The target is chorismate--pyruvate lyase from Mycobacteriaceae.

Target sequence: MTECFLAGEEIHQLNRDLRILIATNGTLTRILGVVTGEEIAVQIIDQQIHPHDVDQWDQLSGGRILQRRVLLKGRTSGRRFVGAESLVAVDLLPPTIAADLTSTSAPIGEIMAASRLETFKEPADIWVAESPDWLAAATDQAPQERTVSRRYRIILDGQPVIVITEYFLDFETTAS

Starting minibinder: HISPAEAKAQERLFDRYLFQLELMFRQAQQALAEAAGDPERRAEIFRQYDEASEQLEEQFQQAIEEVRRRAQ

Every structure and outcome here is computed from a model of the interface, not measured.

## Position 28

True or false: A28->T strengthens binding? False; predicted binding is essentially unchanged. Neither alanine nor threonine makes a lasting target contact from this spot on the binder's first helix. The starting design remains our template.

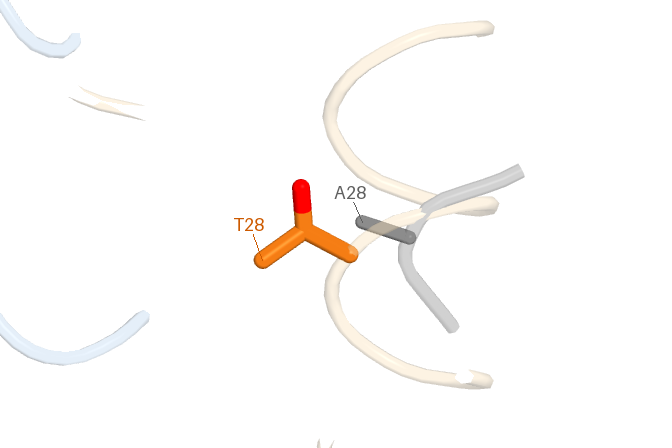
A28->T, with the old side chain gray and the new orange; target residues, blue elsewhere, are too distant to appear. Throughout, dashed lines are the polar contacts of just the one model drawn; a bond that most other predictions lack is treated as absent in the text.

## Position 46

Can we order F46->K without worrying about losing binding? Yes, binding is predicted to improve. On the second helix, phenylalanine rests against target F120 and P123, while lysine touches only F120. Binder S53 also meets target N25, though binder E22 loses its salt bridge to target R19. These contacts do not readily explain the gain. K46 joins the template.

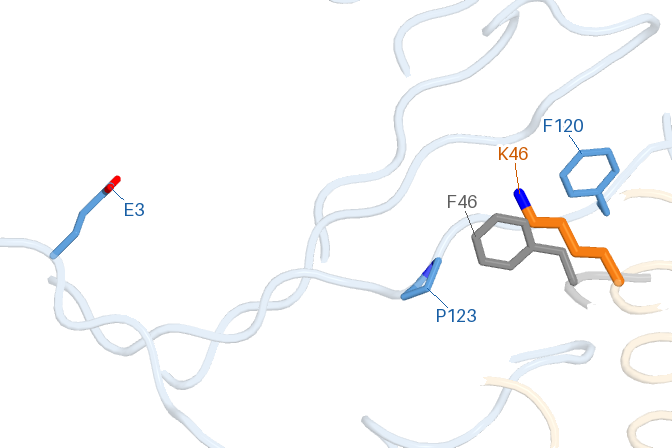
F46->K beside target F120 and P123.

## Position 14

Would F14->W count as an affinity-maturing swap? No, it sharply erodes predicted affinity. This first-helix phenylalanine nestles among target R16, I20 and V35; with tryptophan, the binder cannot be reliably placed. The larger ring probably does not fit.

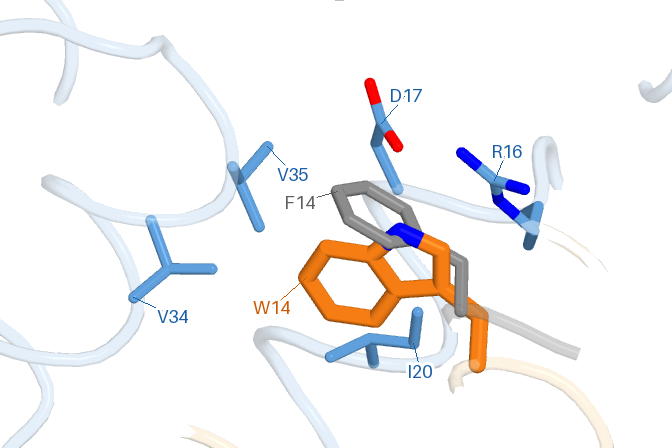
F14->W with target R16, I20 and V35.

## Positions 14 and 54

What verdict describes the predicted effect of F14->R with E54->R? Decline, and a steep one. The variant has no dependable bound arrangement. It removes both F14's hydrophobic ring and the second-helix glutamate that pairs with target R30, so either swap could be responsible.

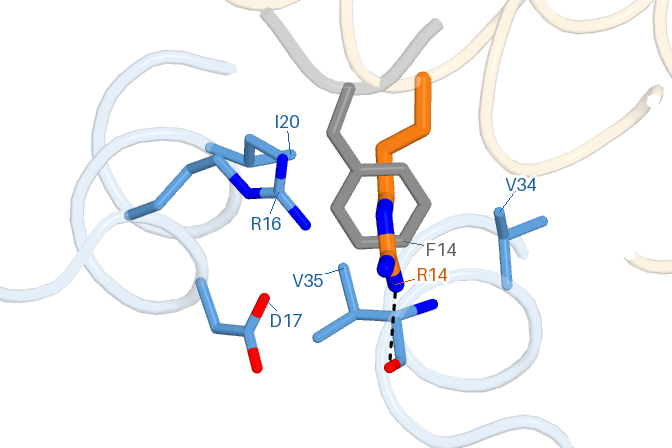
F14->R with target R16, I20 and V35.

## Positions 11 and 14

Is complex formation favoured or disfavoured by E11->H with F14->W? Strongly disfavoured, in the prediction. Binder E11 only grazes target R16, and the variant's placement is again uncertain. Tryptophan alone already does this, and histidine offers no rescue.

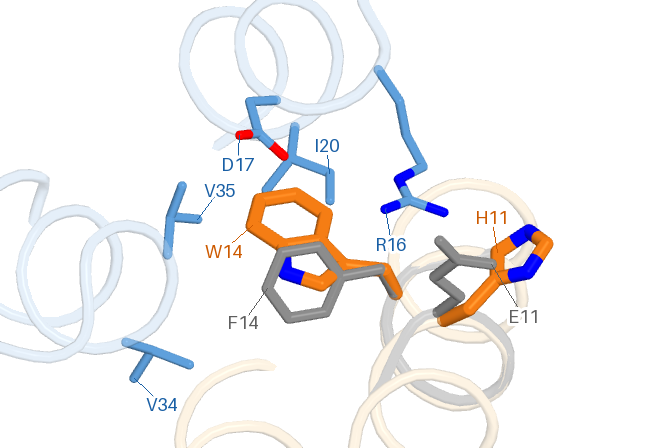
E11->H and F14->W laid onto the template's pose, near target R16, I20 and V35.

## Position 25

True or false: F25->N strengthens binding? True, predicted binding improves greatly. Phenylalanine has no consistent target partner here on the first helix, whereas asparagine hydrogen-bonds to the backbone of target A23. A small amide seems to suit that exposed backbone. Binder E22 regains its bridge to target R19, although binder S53 and E57 lose contacts with target N25 and T27, respectively. We carry this swap forward.

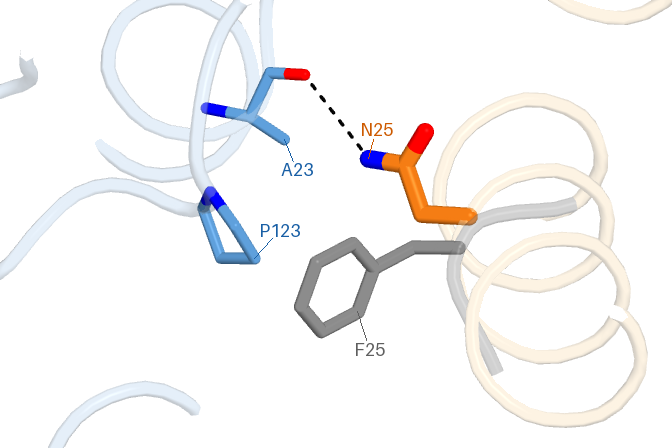
F25->N beside target A23 and P123.

## Positions 17 and 50

Can we order Y17->F with D50->N and expect to keep binding? Yes, modelled binding improves. Either ring at binder position 17 lies against target I20. Binder N50 keeps aspartate's hydrogen bond to target N25 and adds one to target T119's backbone, plausibly because an amide can donate as well as accept.

Binder L21, Q29 and Y49 also gain contacts with target T24, P123 and F120, respectively. We cannot divide the credit, and both swaps enter the template.

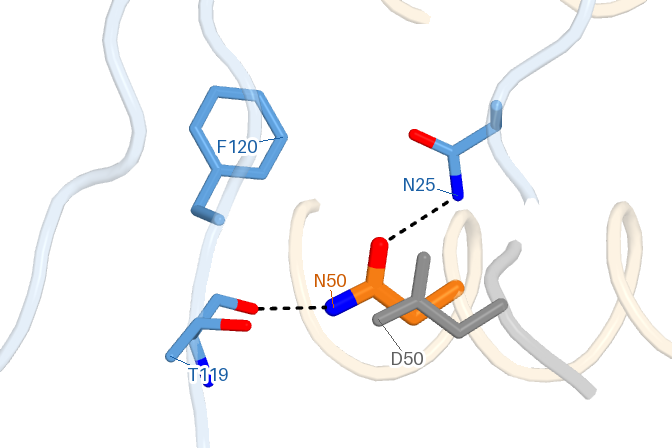
D50->N with target N25, T119 and F120.

## Position 29

Would Q29->W mature affinity? No, predicted affinity stays flat. From the first helix, glutamine touches target P123, and tryptophan reaches target F120 too. The extra contact brings no evident benefit, so Q29 stays.

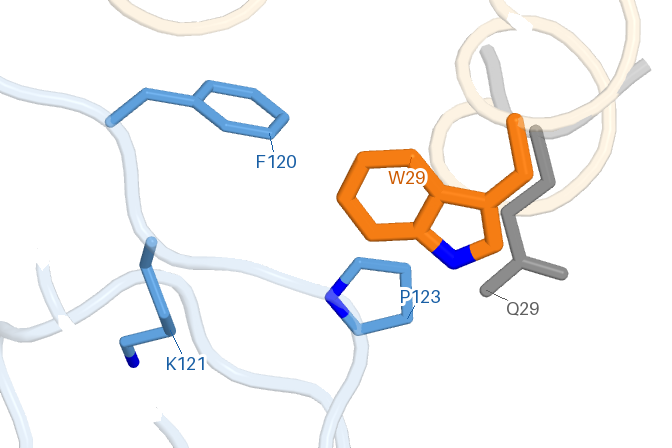
Q29->W near target F120, K121 and P123.

## Position 57

What is E57->R predicted to do to binding? Weaken it, severely. This second-helix glutamate hydrogen-bonds to the target backbone at N25 and G26 and leans on target I31. Arginine instead bonds to target T27's backbone and brings positive charge near target K121. Lost loop contacts and repulsion probably both contribute.

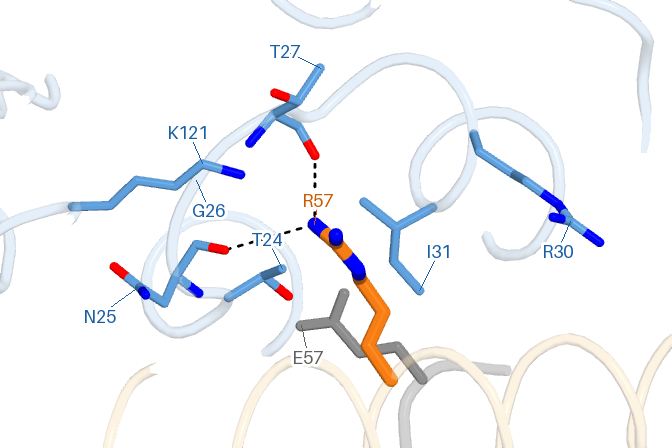
E57->R among target N25, G26, T27, I31 and K121.

## Position 18

Does L18->K favour or disfavour the complex? It strongly disfavours the modelled complex. Leucine, on the first helix, lies across target R19 and I20. Lysine keeps those contacts and adds target R16, but its charge sits close to R19, which likely repels it.

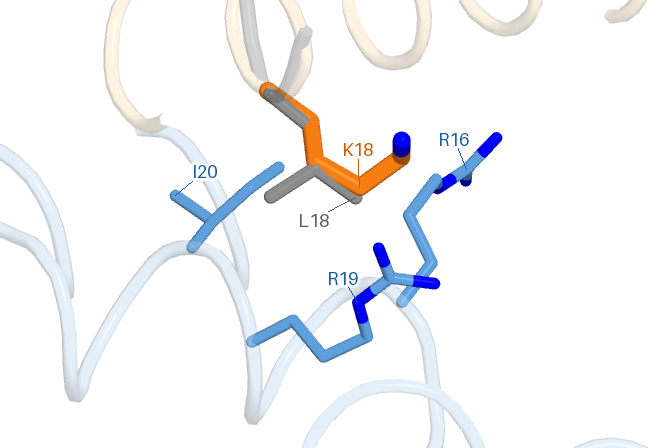
L18->K against target R16, R19 and I20.

## Position 46 again

True or false: K46->E strengthens binding? False; predicted binding hardly moves. Both side chains touch target F120, suggesting that the sign of the charge matters little here. The template keeps lysine.

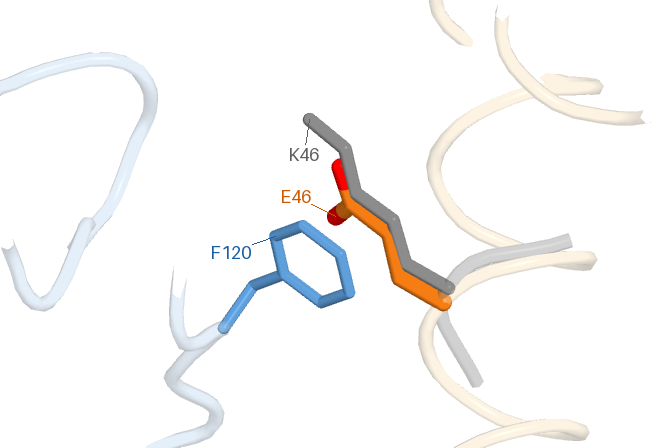
K46->E beside target F120.

## Positions 21 and 57

Can we order L21->F with E57->K without risking binding? No, predicted binding drops sharply. First-helix L21 contacts target A23 and T24, while phenylalanine retains only T24. Binder K57 keeps the backbone bond to target N25, loses the one to G26, and approaches positively charged target R30. This variant alone cannot separate the two effects.

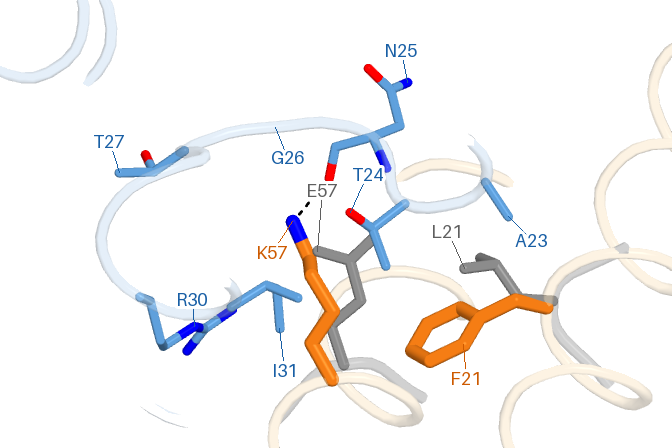
L21->F and E57->K with target A23, T24, N25, G26 and R30.

## Position 21

Is L21->R an affinity-maturing swap? No, computed affinity falls a long way. Arginine trades leucine's packing against target A23 and T24 for a hydrogen bond to A23's backbone. Meanwhile binder N25 loses its own bond to that backbone, and binder E22 and Q29 let go of target R19 and P123. The long side chain appears to unsettle its neighbours.

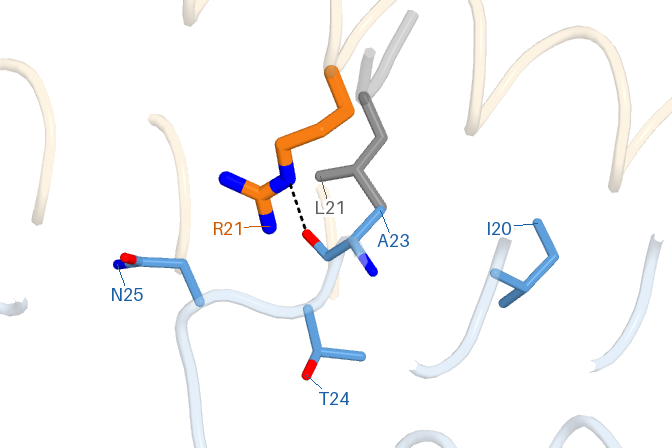
L21->R near target I20, A23 and T24.

## Position 21 again

Which word sums up the predicted effect of L21->F alone? Decline. The ring misses target A23, and binder F17, Q29 and L32 lose contacts with target I20, P123 and F120, perhaps because its bulk shifts the helix. The drop is smaller than with E57->K included, suggesting that lysine does harm of its own.

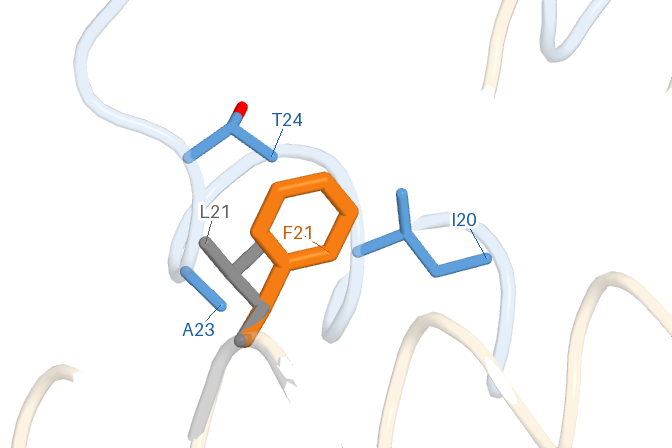
L21->F near target I20, A23 and T24.

## Position 57 again

Is complex formation helped or hindered by E57->Y? Greatly hindered, by prediction. Tyrosine preserves the backbone bonds to target N25 and G26 and touches more of the target than glutamate does. Yet binder N50 and S53 both lose hydrogen bonds to target N25, and binder Y49 leaves target F120. The ring may crowd this polar network.

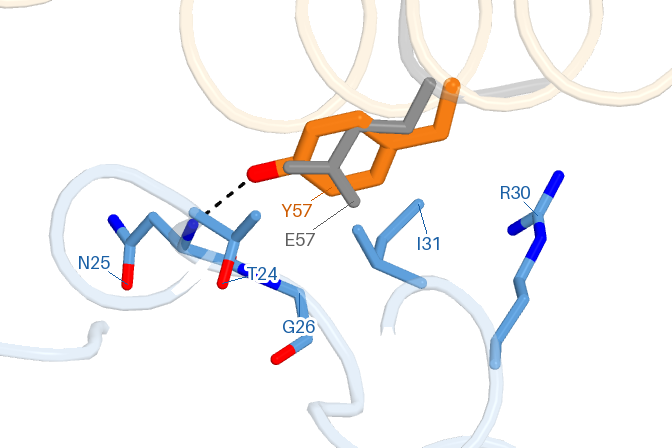
E57->Y among target T24, N25, G26, R30 and I31.

## Positions 60 and 61

True or false: F60->L with Q61->V strengthens binding? False; predicted binding gets weaker. Both second-helix positions still touch target V34, and valine adds target R30, while binder S53 loses its packing against target N25. The contacts give no clear cause, and neither swap is tested alone.

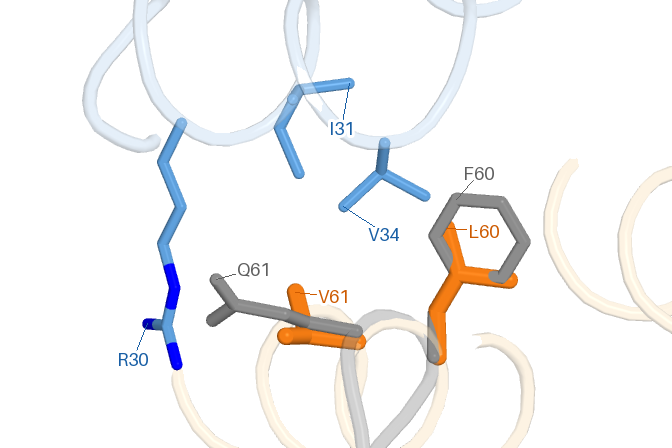
F60->L and Q61->V with target R30, I31 and V34.

## Position 26

Can we order R26->Y without sacrificing binding? Yes, binding is expected to hold steady. Neither residue consistently engages the target from this first-helix position, and the template is unchanged.

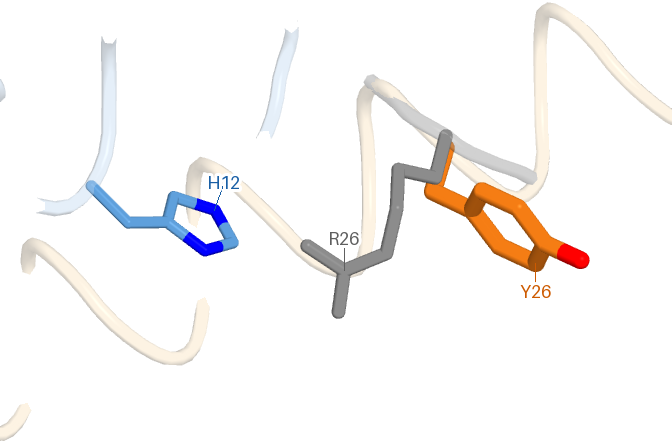
R26->Y with target H12.

## Position 18 again

Would L18->F mature affinity? No, it badly erodes predicted affinity. Phenylalanine touches target R19 and I20 just as leucine does, but binder D15 and E22 lose their salt bridges to target R16 and R19. The ring probably disturbs those pairings, and new contacts, including a hydrogen bond from E22 to target H12, do not compensate.

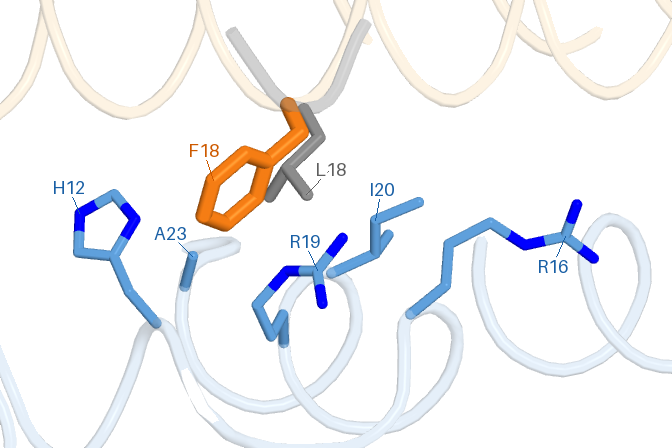
L18->F with target H12, R16, R19 and I20.

## What this target wants

The best design carries Y17->F, F25->N, F46->K and D50->N, and is predicted to bind far better than the start.

Final sequence: HISPAEAKAQERLFDRFLFQLELMNRQAQQALAEAAGDPERRAEIKRQYNEASEQLEEQFQQAIEEVRRRAQ

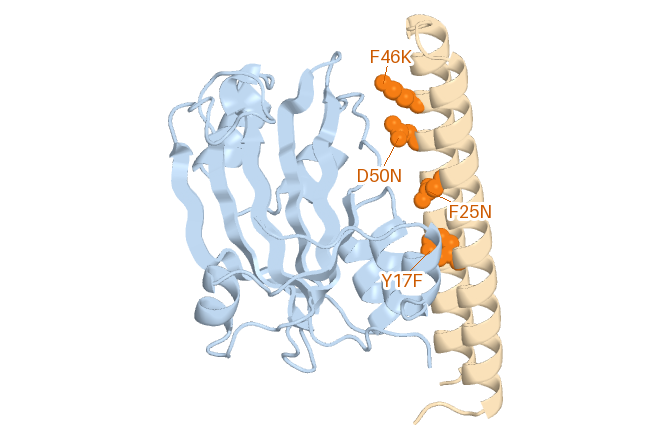
The final complex, with the target pale blue, the binder pale orange and the changed side chains as orange spheres.

On the binder's first helix, the predictions favour closely fitted hydrophobic residues: F14, F17 and L18 around target I20, and L21 against target A23 and T24. Beside them, acidic D15 and E22 pair with target R16 and R19. On the second helix, E54 pairs with target R30, while F60, Q61, I64 and R68 gather around target V34.

Around the target's exposed backbone and loops, the predictions favour modestly sized polar groups. Binder N25, bonding to target A23, gives the clearest single gain. Binder N50, S53 and E57 converge on target N25, with glutamate preferred over every replacement tried at 57. Position 46 accepts either lysine or glutamate, and the swaps tried at 26, 28 and 29 matter little.

The predictions argue against added aromatic bulk or positive charge at binder positions 14, 18, 21 and 57, although charge at 14 is tested only alongside another swap. A side chain can gain contacts while its neighbours lose theirs, so judge each swap across the whole interface.